# Shaping a minibinder against UPF0102 protein OO016_04365

The starting design is a 63-residue minibinder that lays one of its strands alongside a strand of its target, the Flavobacteriaceae UPF0102 protein OO016_04365, and reaches across to a neighbouring helix. Every structure and outcome here comes from computation, not from laboratory measurement.

Target sequence: MGDSYLLGKRGEDAAAKFLQEIGYEIIGRNYRYMKAEIDLIARKGDTLAIVEVKTRTGTPLEKVLDAIHRRKIERLLQAADHFIVSNQLQVNARFDIIWITRDRKGFKLDHIENAFYHF

Starting binder sequence: MKTAEYEFGDSTFEVSADMFRSDPDDEDGDGWRILLPKGTALVFISREDYEEAKAEILRKLAQ

Along and just beyond the binder's fifth strand, Gly39, Ala41, Val43 and Ile45 make backbone hydrogen bonds with target His111, Leu109, Phe107 and Lys105, respectively. Binder Phe8 covers the target loop leading into that strand. Binder Asp23, Asp26, Asp30 and Arg33 form salt bridges with the target helix. Each round makes replacements in the best design so far, called the template.

## Round 1: F44Q

With F44Q, predicted affinity decreases sharply. Binder Phe44, on the fifth strand, rests against target Lys105, and the glutamine variant cannot be placed reliably on the target. An aromatic ring can shelter the hydrocarbon part of a lysine, but this contact alone does not explain so large a drop.

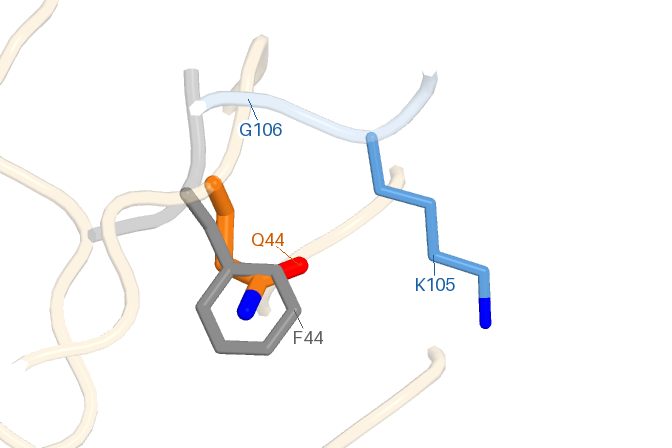
F44Q beside target Lys105 and Gly106, with the old side chain in gray, the new one in orange and target residues in blue. Only one of the repeated predictions is pictured each time, with dashes for its possible hydrogen bonds; the text goes by what most predictions agree on, which may be fewer bonds.

## Round 2: D26Y+F44G

D26Y+F44G comes out about level in the prediction and is not kept. In a binder loop, Tyr26 leans on target Lys17 where aspartate formed a salt bridge. Gly44 only grazes the target, and binder Tyr6 and Ile45 lose their hydrogen bonds to target Lys105. Either the Phe44 ring is dispensable or the tyrosine compensates for its loss.

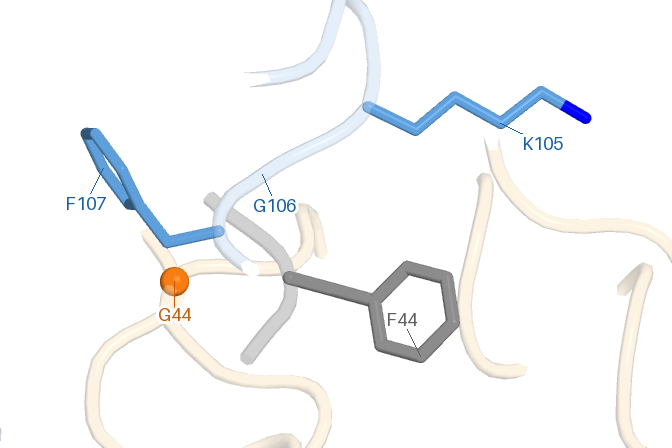
F44G with target Lys105, Gly106 and Phe107.

## Round 3: A41N

A41N makes the design far less likely to bind, by the model. Like alanine, binder Asn41 touches target Phe18 and bonds to the backbone of Leu109, and it now presses against Leu109 too. The likely cost is placing a polar amide between hydrophobic side chains that cannot replace its hydrogen bonds to water.

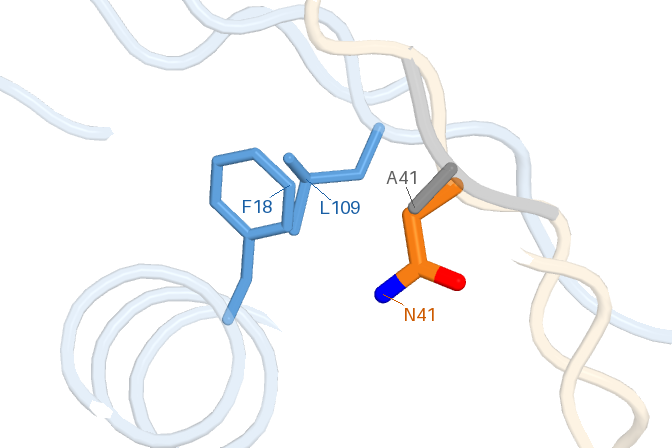
A41N with target Phe18 and Leu109.

## Round 4: V43S

V43S falls far behind the template in the prediction. Binder Val43 meets target Phe107 through both backbone and side chain, whereas the serine variant has no dependable bound arrangement. A small hydroxyl group is probably a poor cover for this aromatic surface.

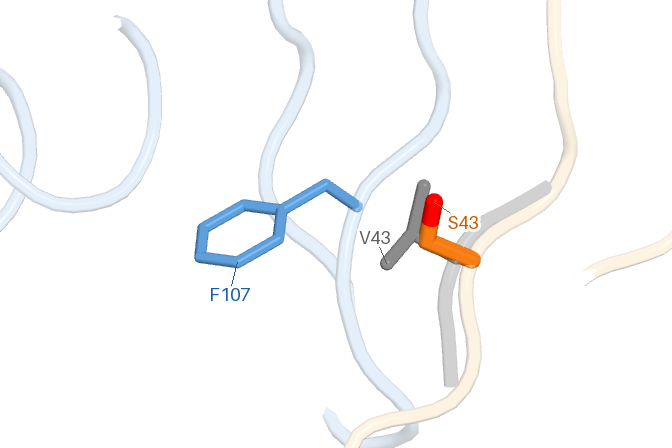
V43S laid onto the template's pose, next to target Phe107.

## Round 5: I45L

Predicted affinity holds roughly steady with I45L, so the template stays. In the loop after the fifth strand, binder Leu45 preserves the backbone bond to target Lys105 and the contacts with Lys105 and Gly106. The two isomers appear interchangeable here.

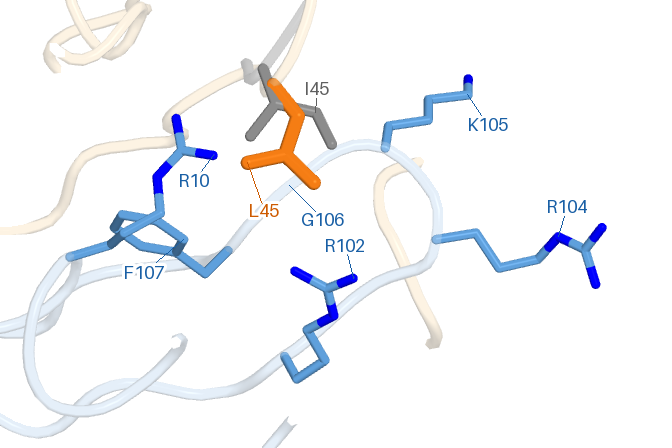
I45L among target Arg10, Arg102 and Arg104 through Phe107.

## Round 6: V43I

V43I leaves the design about as likely to bind, by the model, and is set aside. Binder Ile43 keeps valine's interactions with target Phe107 and also reaches Leu109. The site seems to have room for an extra carbon, though it brings no clear benefit.

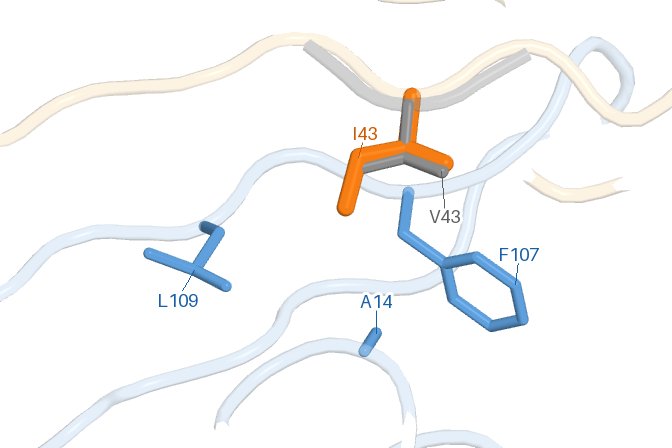
V43I with target Ala14, Phe107 and Leu109.

## Round 7: D30S+L42F

The prediction puts D30S+L42F about even with the template, which stands. Binder loop residue 30 gives up its salt bridge with target Arg10 and touches Ala14, while Phe42 lies against target Lys108 as leucine does. The salt bridge may be worth little, although the paired replacements could offset each other.

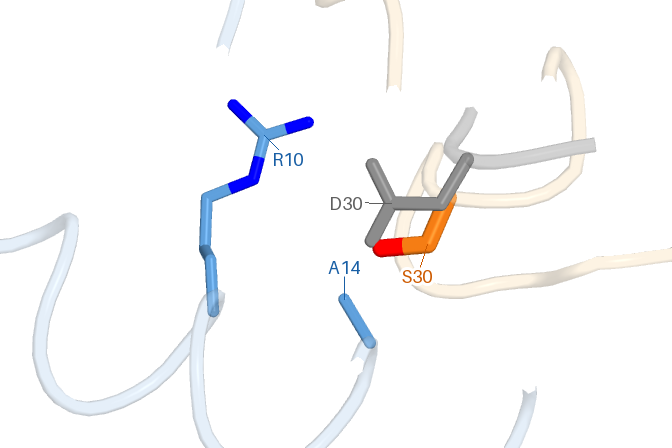
D30S with target Arg10 and Ala14.

## Round 8: F8D+S11A

F8D+S11A brings a large decrease in predicted affinity. Binder Phe8, on the first strand, spreads over target Asp103 and Lys105 through Lys108, while Ser11, on the second, merely brushes Lys108. The variant's placement is uncertain. Exchanging a broad ring for a negative charge near Asp103 is a plausible cause, but neither replacement is tested alone.

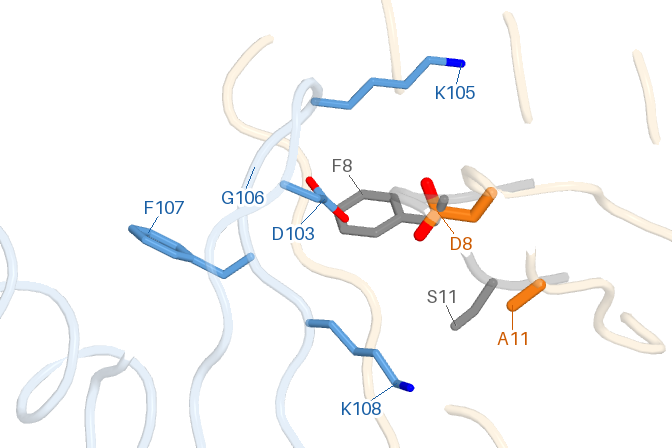
F8D+S11A with target Asp103 and Lys105 through Lys108.

## Round 9: R33Y+V43I

With R33Y+V43I, predicted affinity is essentially unchanged, and neither replacement is kept. On the binder's fourth strand, Arg33 engages target Ala14, Lys17 and Glu21, whereas Tyr33 only skims Glu21. Binder Arg21 takes over the salt bridge to Glu21, perhaps cushioning the loss, and Ile43 again reaches target Leu109.

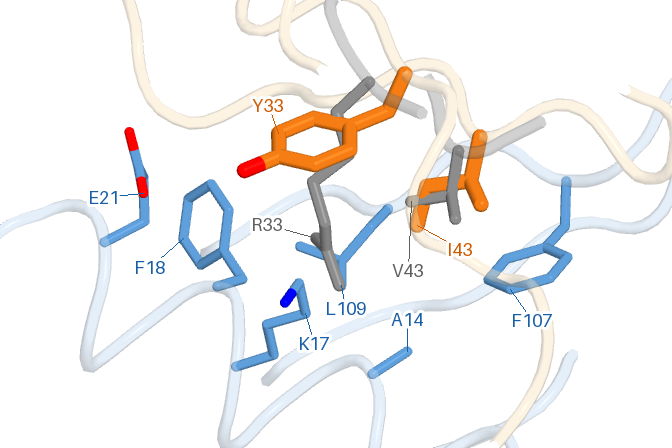
R33Y+V43I with target Ala14, Lys17, Phe18, Glu21, Phe107 and Leu109.

## Round 10: V43R

By the model, V43R is much less likely to bind. Binder valine's fit against target Phe107 gives way to a complex with no reliable geometry. Arginine would bring a charge into a hydrophobic site beside the paired backbones, where shedding its water is probably costly.

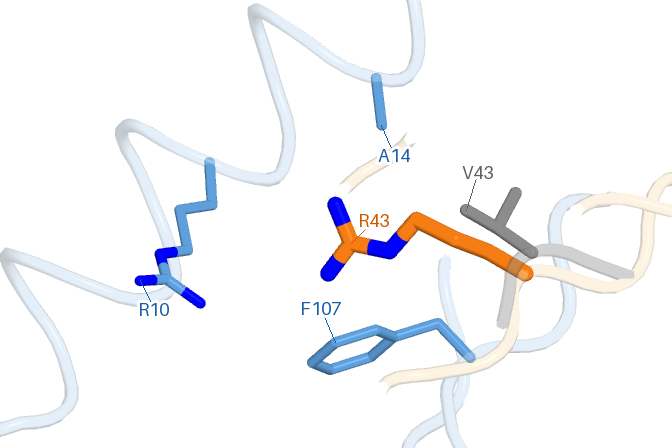
V43R with target Arg10, Ala14 and Phe107.

## Round 11: F8K

F8K comes out behind in the prediction. Binder Lys8 gains a salt bridge with target Asp103 and a hydrogen bond to the Phe107 backbone, but gives up most of the ring's coverage. Binder Tyr6 and Gly9 also lose their hydrogen bonds to the target loop. Complementary charge apparently cannot make up for a broad, close fit.

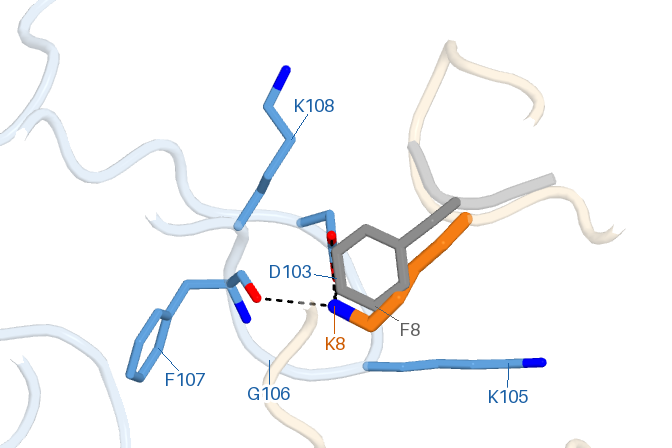
F8K with target Asp103 and Lys105 through Lys108.

## Round 12: L35W

Predicted affinity decreases with L35W. On the fourth strand, binder Leu35 sits against target Phe18 and Glu21, and tryptophan keeps both while extending to Ile22. The contacts do not explain the decline, though the bulky ring may fit awkwardly against the helix.

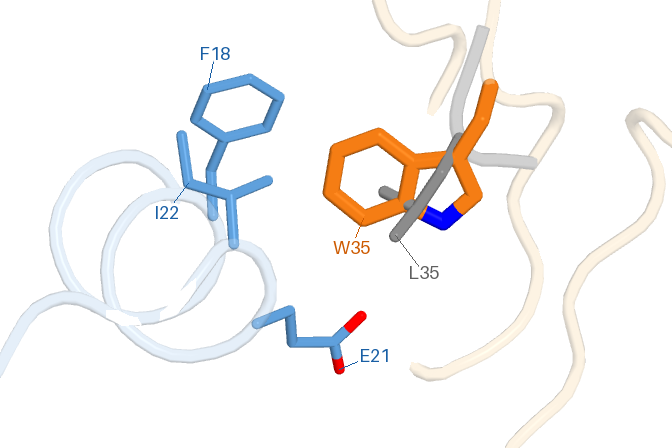
L35W with target Phe18, Glu21 and Ile22.

## Round 13: T40N

T40N lands far behind in the prediction. Binder Thr40 lies against target Lys108 and hydrogen bonds to Asp110, and no trustworthy complex emerges with asparagine. Threonine's branched side chain favors strand geometry more than asparagine's does, so the replacement may disturb both these contacts and the fifth strand itself.

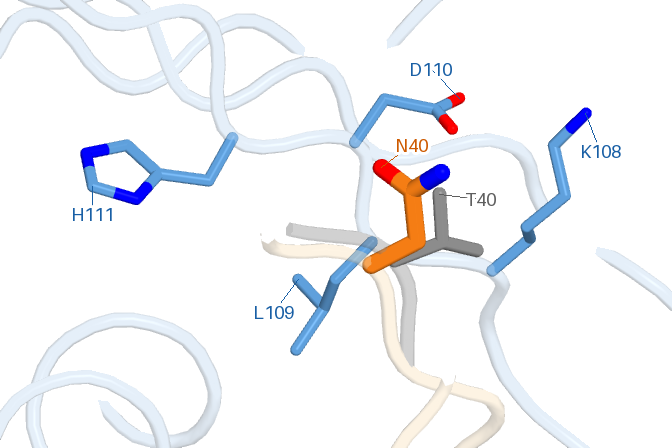
T40N with target Lys108 through His111.

## Round 14: D30F

With D30F, predicted affinity increases. Binder residue 30 exchanges its salt bridge to target Arg10 for a ring nestled against Arg10, Asp13, Ala14 and Phe107. Elsewhere, binder Arg21 gains a salt bridge with target Glu21. Covering the surface where helix meets strand seems worth more than the original charge pair. This variant becomes the template.

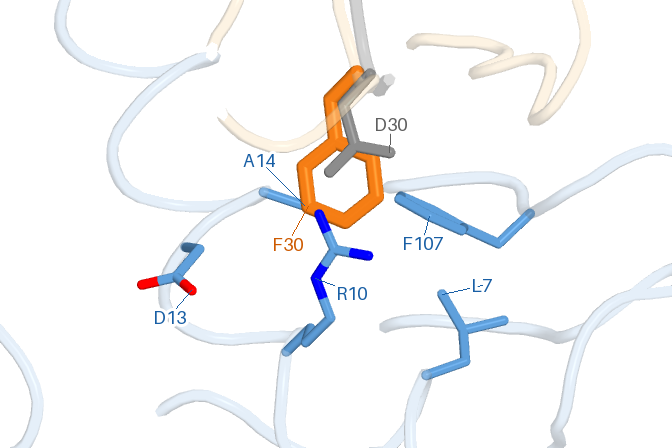
D30F with target Leu7, Arg10, Asp13, Ala14 and Phe107.

## Round 15: V43F

V43F comes out ahead of the new template in the prediction. Binder Phe43 retains the backbone bond and side-chain contact with target Phe107 and adds Leu109. Isoleucine reaches the same residues without benefit, so the gain may reflect the larger ring filling the space better, possibly helped by binder Phe30. The template now carries D30F+V43F.

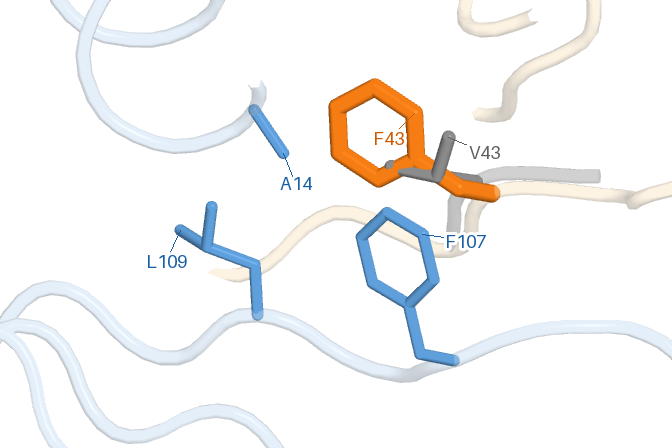
V43F with target Ala14, Phe107 and Leu109.

## Round 16: F30I+D49F

F30I+D49F is more likely to bind, by the model. Binder Ile30 stays against target Arg10, Asp13, Ala14 and Lys17 but no longer reaches Phe107. In the binder's helix, Phe49 meets target Lys105 as aspartate does, now with a nonpolar face. Binder Glu7 gains a backbone hydrogen bond to Lys105, and Phe43 picks up target Ala14. A closer fit at either site could be responsible, and both replacements enter the template.

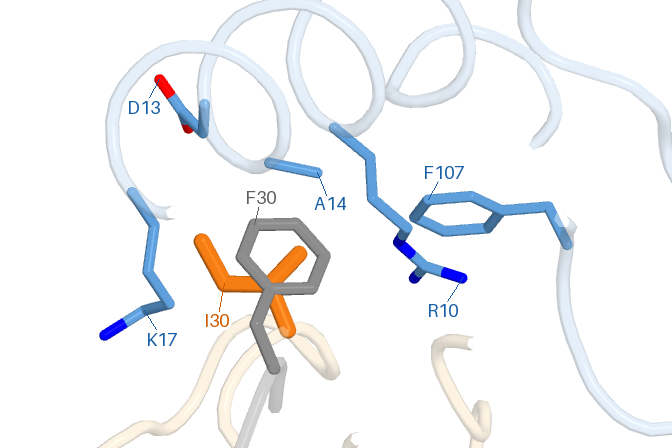
F30I with target Arg10, Asp13, Ala14, Lys17 and Phe107.

## Round 17: G39L+A41F

Predicted affinity decreases steeply with G39L+A41F. In the template, binder Gly39 and Ala41 bond to the backbones of target His111 and Leu109, with Ala41 tucked against Phe18. The variant finds no well-defined position. Added bulk may push the strands apart, or leucine may resist a backbone shape that glycine allows, but the two effects cannot be separated.

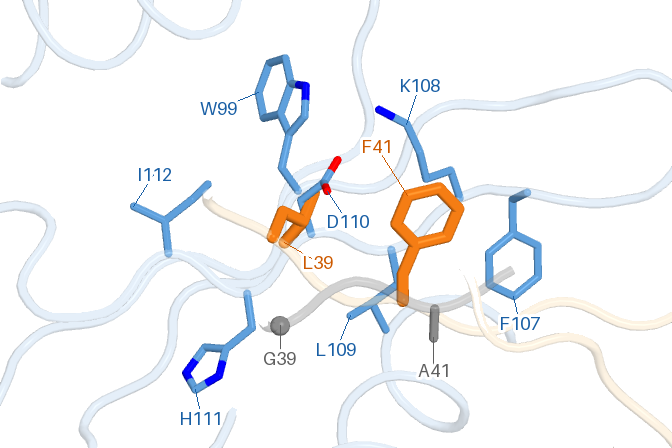
G39L+A41F laid onto the template's pose, with target Trp99 and Phe107 through Ile112.

## Round 18: F43T+F49D

F43T+F49D finishes far behind the template in the prediction. Binder Thr43 keeps its interactions with target Phe107 but loses Ala14 and Leu109. Asp49 still touches target Lys105, while binder Glu7 loses its bond to that residue. Reduced hydrophobic coverage is a reasonable explanation, though the share of each replacement is unknown.

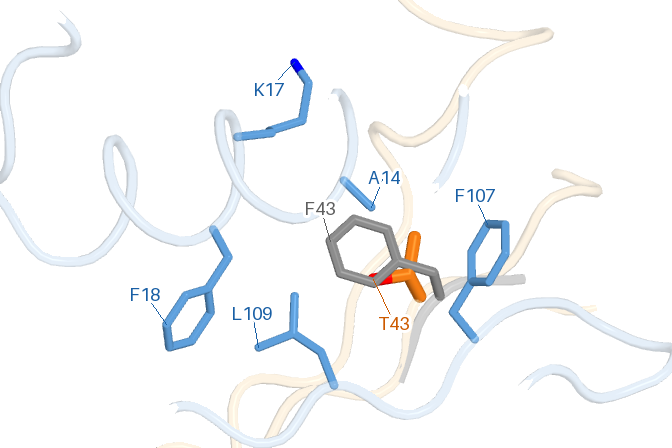
F43T with target Ala14, Lys17, Phe18, Phe107 and Leu109.

## The resulting design and what the target favors

The best design is the template from round 16, which differs from the start by D30I+V43F+D49F. It comes out far ahead of the start in the prediction, and its interface is modelled with confidence.

Final binder sequence: MKTAEYEFGDSTFEVSADMFRSDPDDEDGIGWRILLPKGTALFFISREFYEEAKAEILRKLAQ

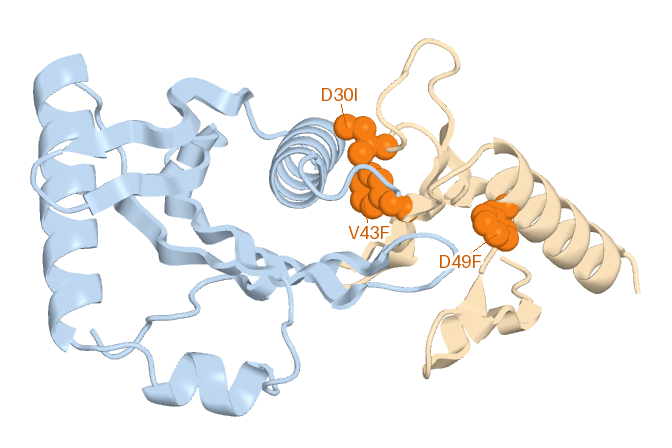
The whole final complex, with the target in pale blue, the binder in pale orange and the side chains that differ from the start as orange spheres.

The predictions favor a binder that pairs its backbone with the target from Lys105 to His111 and covers the adjoining hydrophobic surface. On that binder strand, they favor keeping Gly39 and Ala41 small and retaining Thr40 opposite target Lys108 and Asp110. Binder position 43 calls for a hydrophobic side chain, with phenylalanine the best of those tried against target Ala14, Phe107 and Leu109.

Around the strand, the predictions favor an aromatic ring at binder position 8 over the target loop, a hydrophobic residue at 30 against the helix, and leucine over tryptophan at 35. Binder Phe49 beside target Lys105 belongs to the best combination, although its own contribution is untested. Salt bridges to target Lys17 and Glu21 remain, but individual ones appear replaceable.

The changes to avoid, by the model, are polar or charged side chains at binder positions 8 and 43, asparagine at 40 or 41, glutamine at 44, and bulk at 39 and 41 together.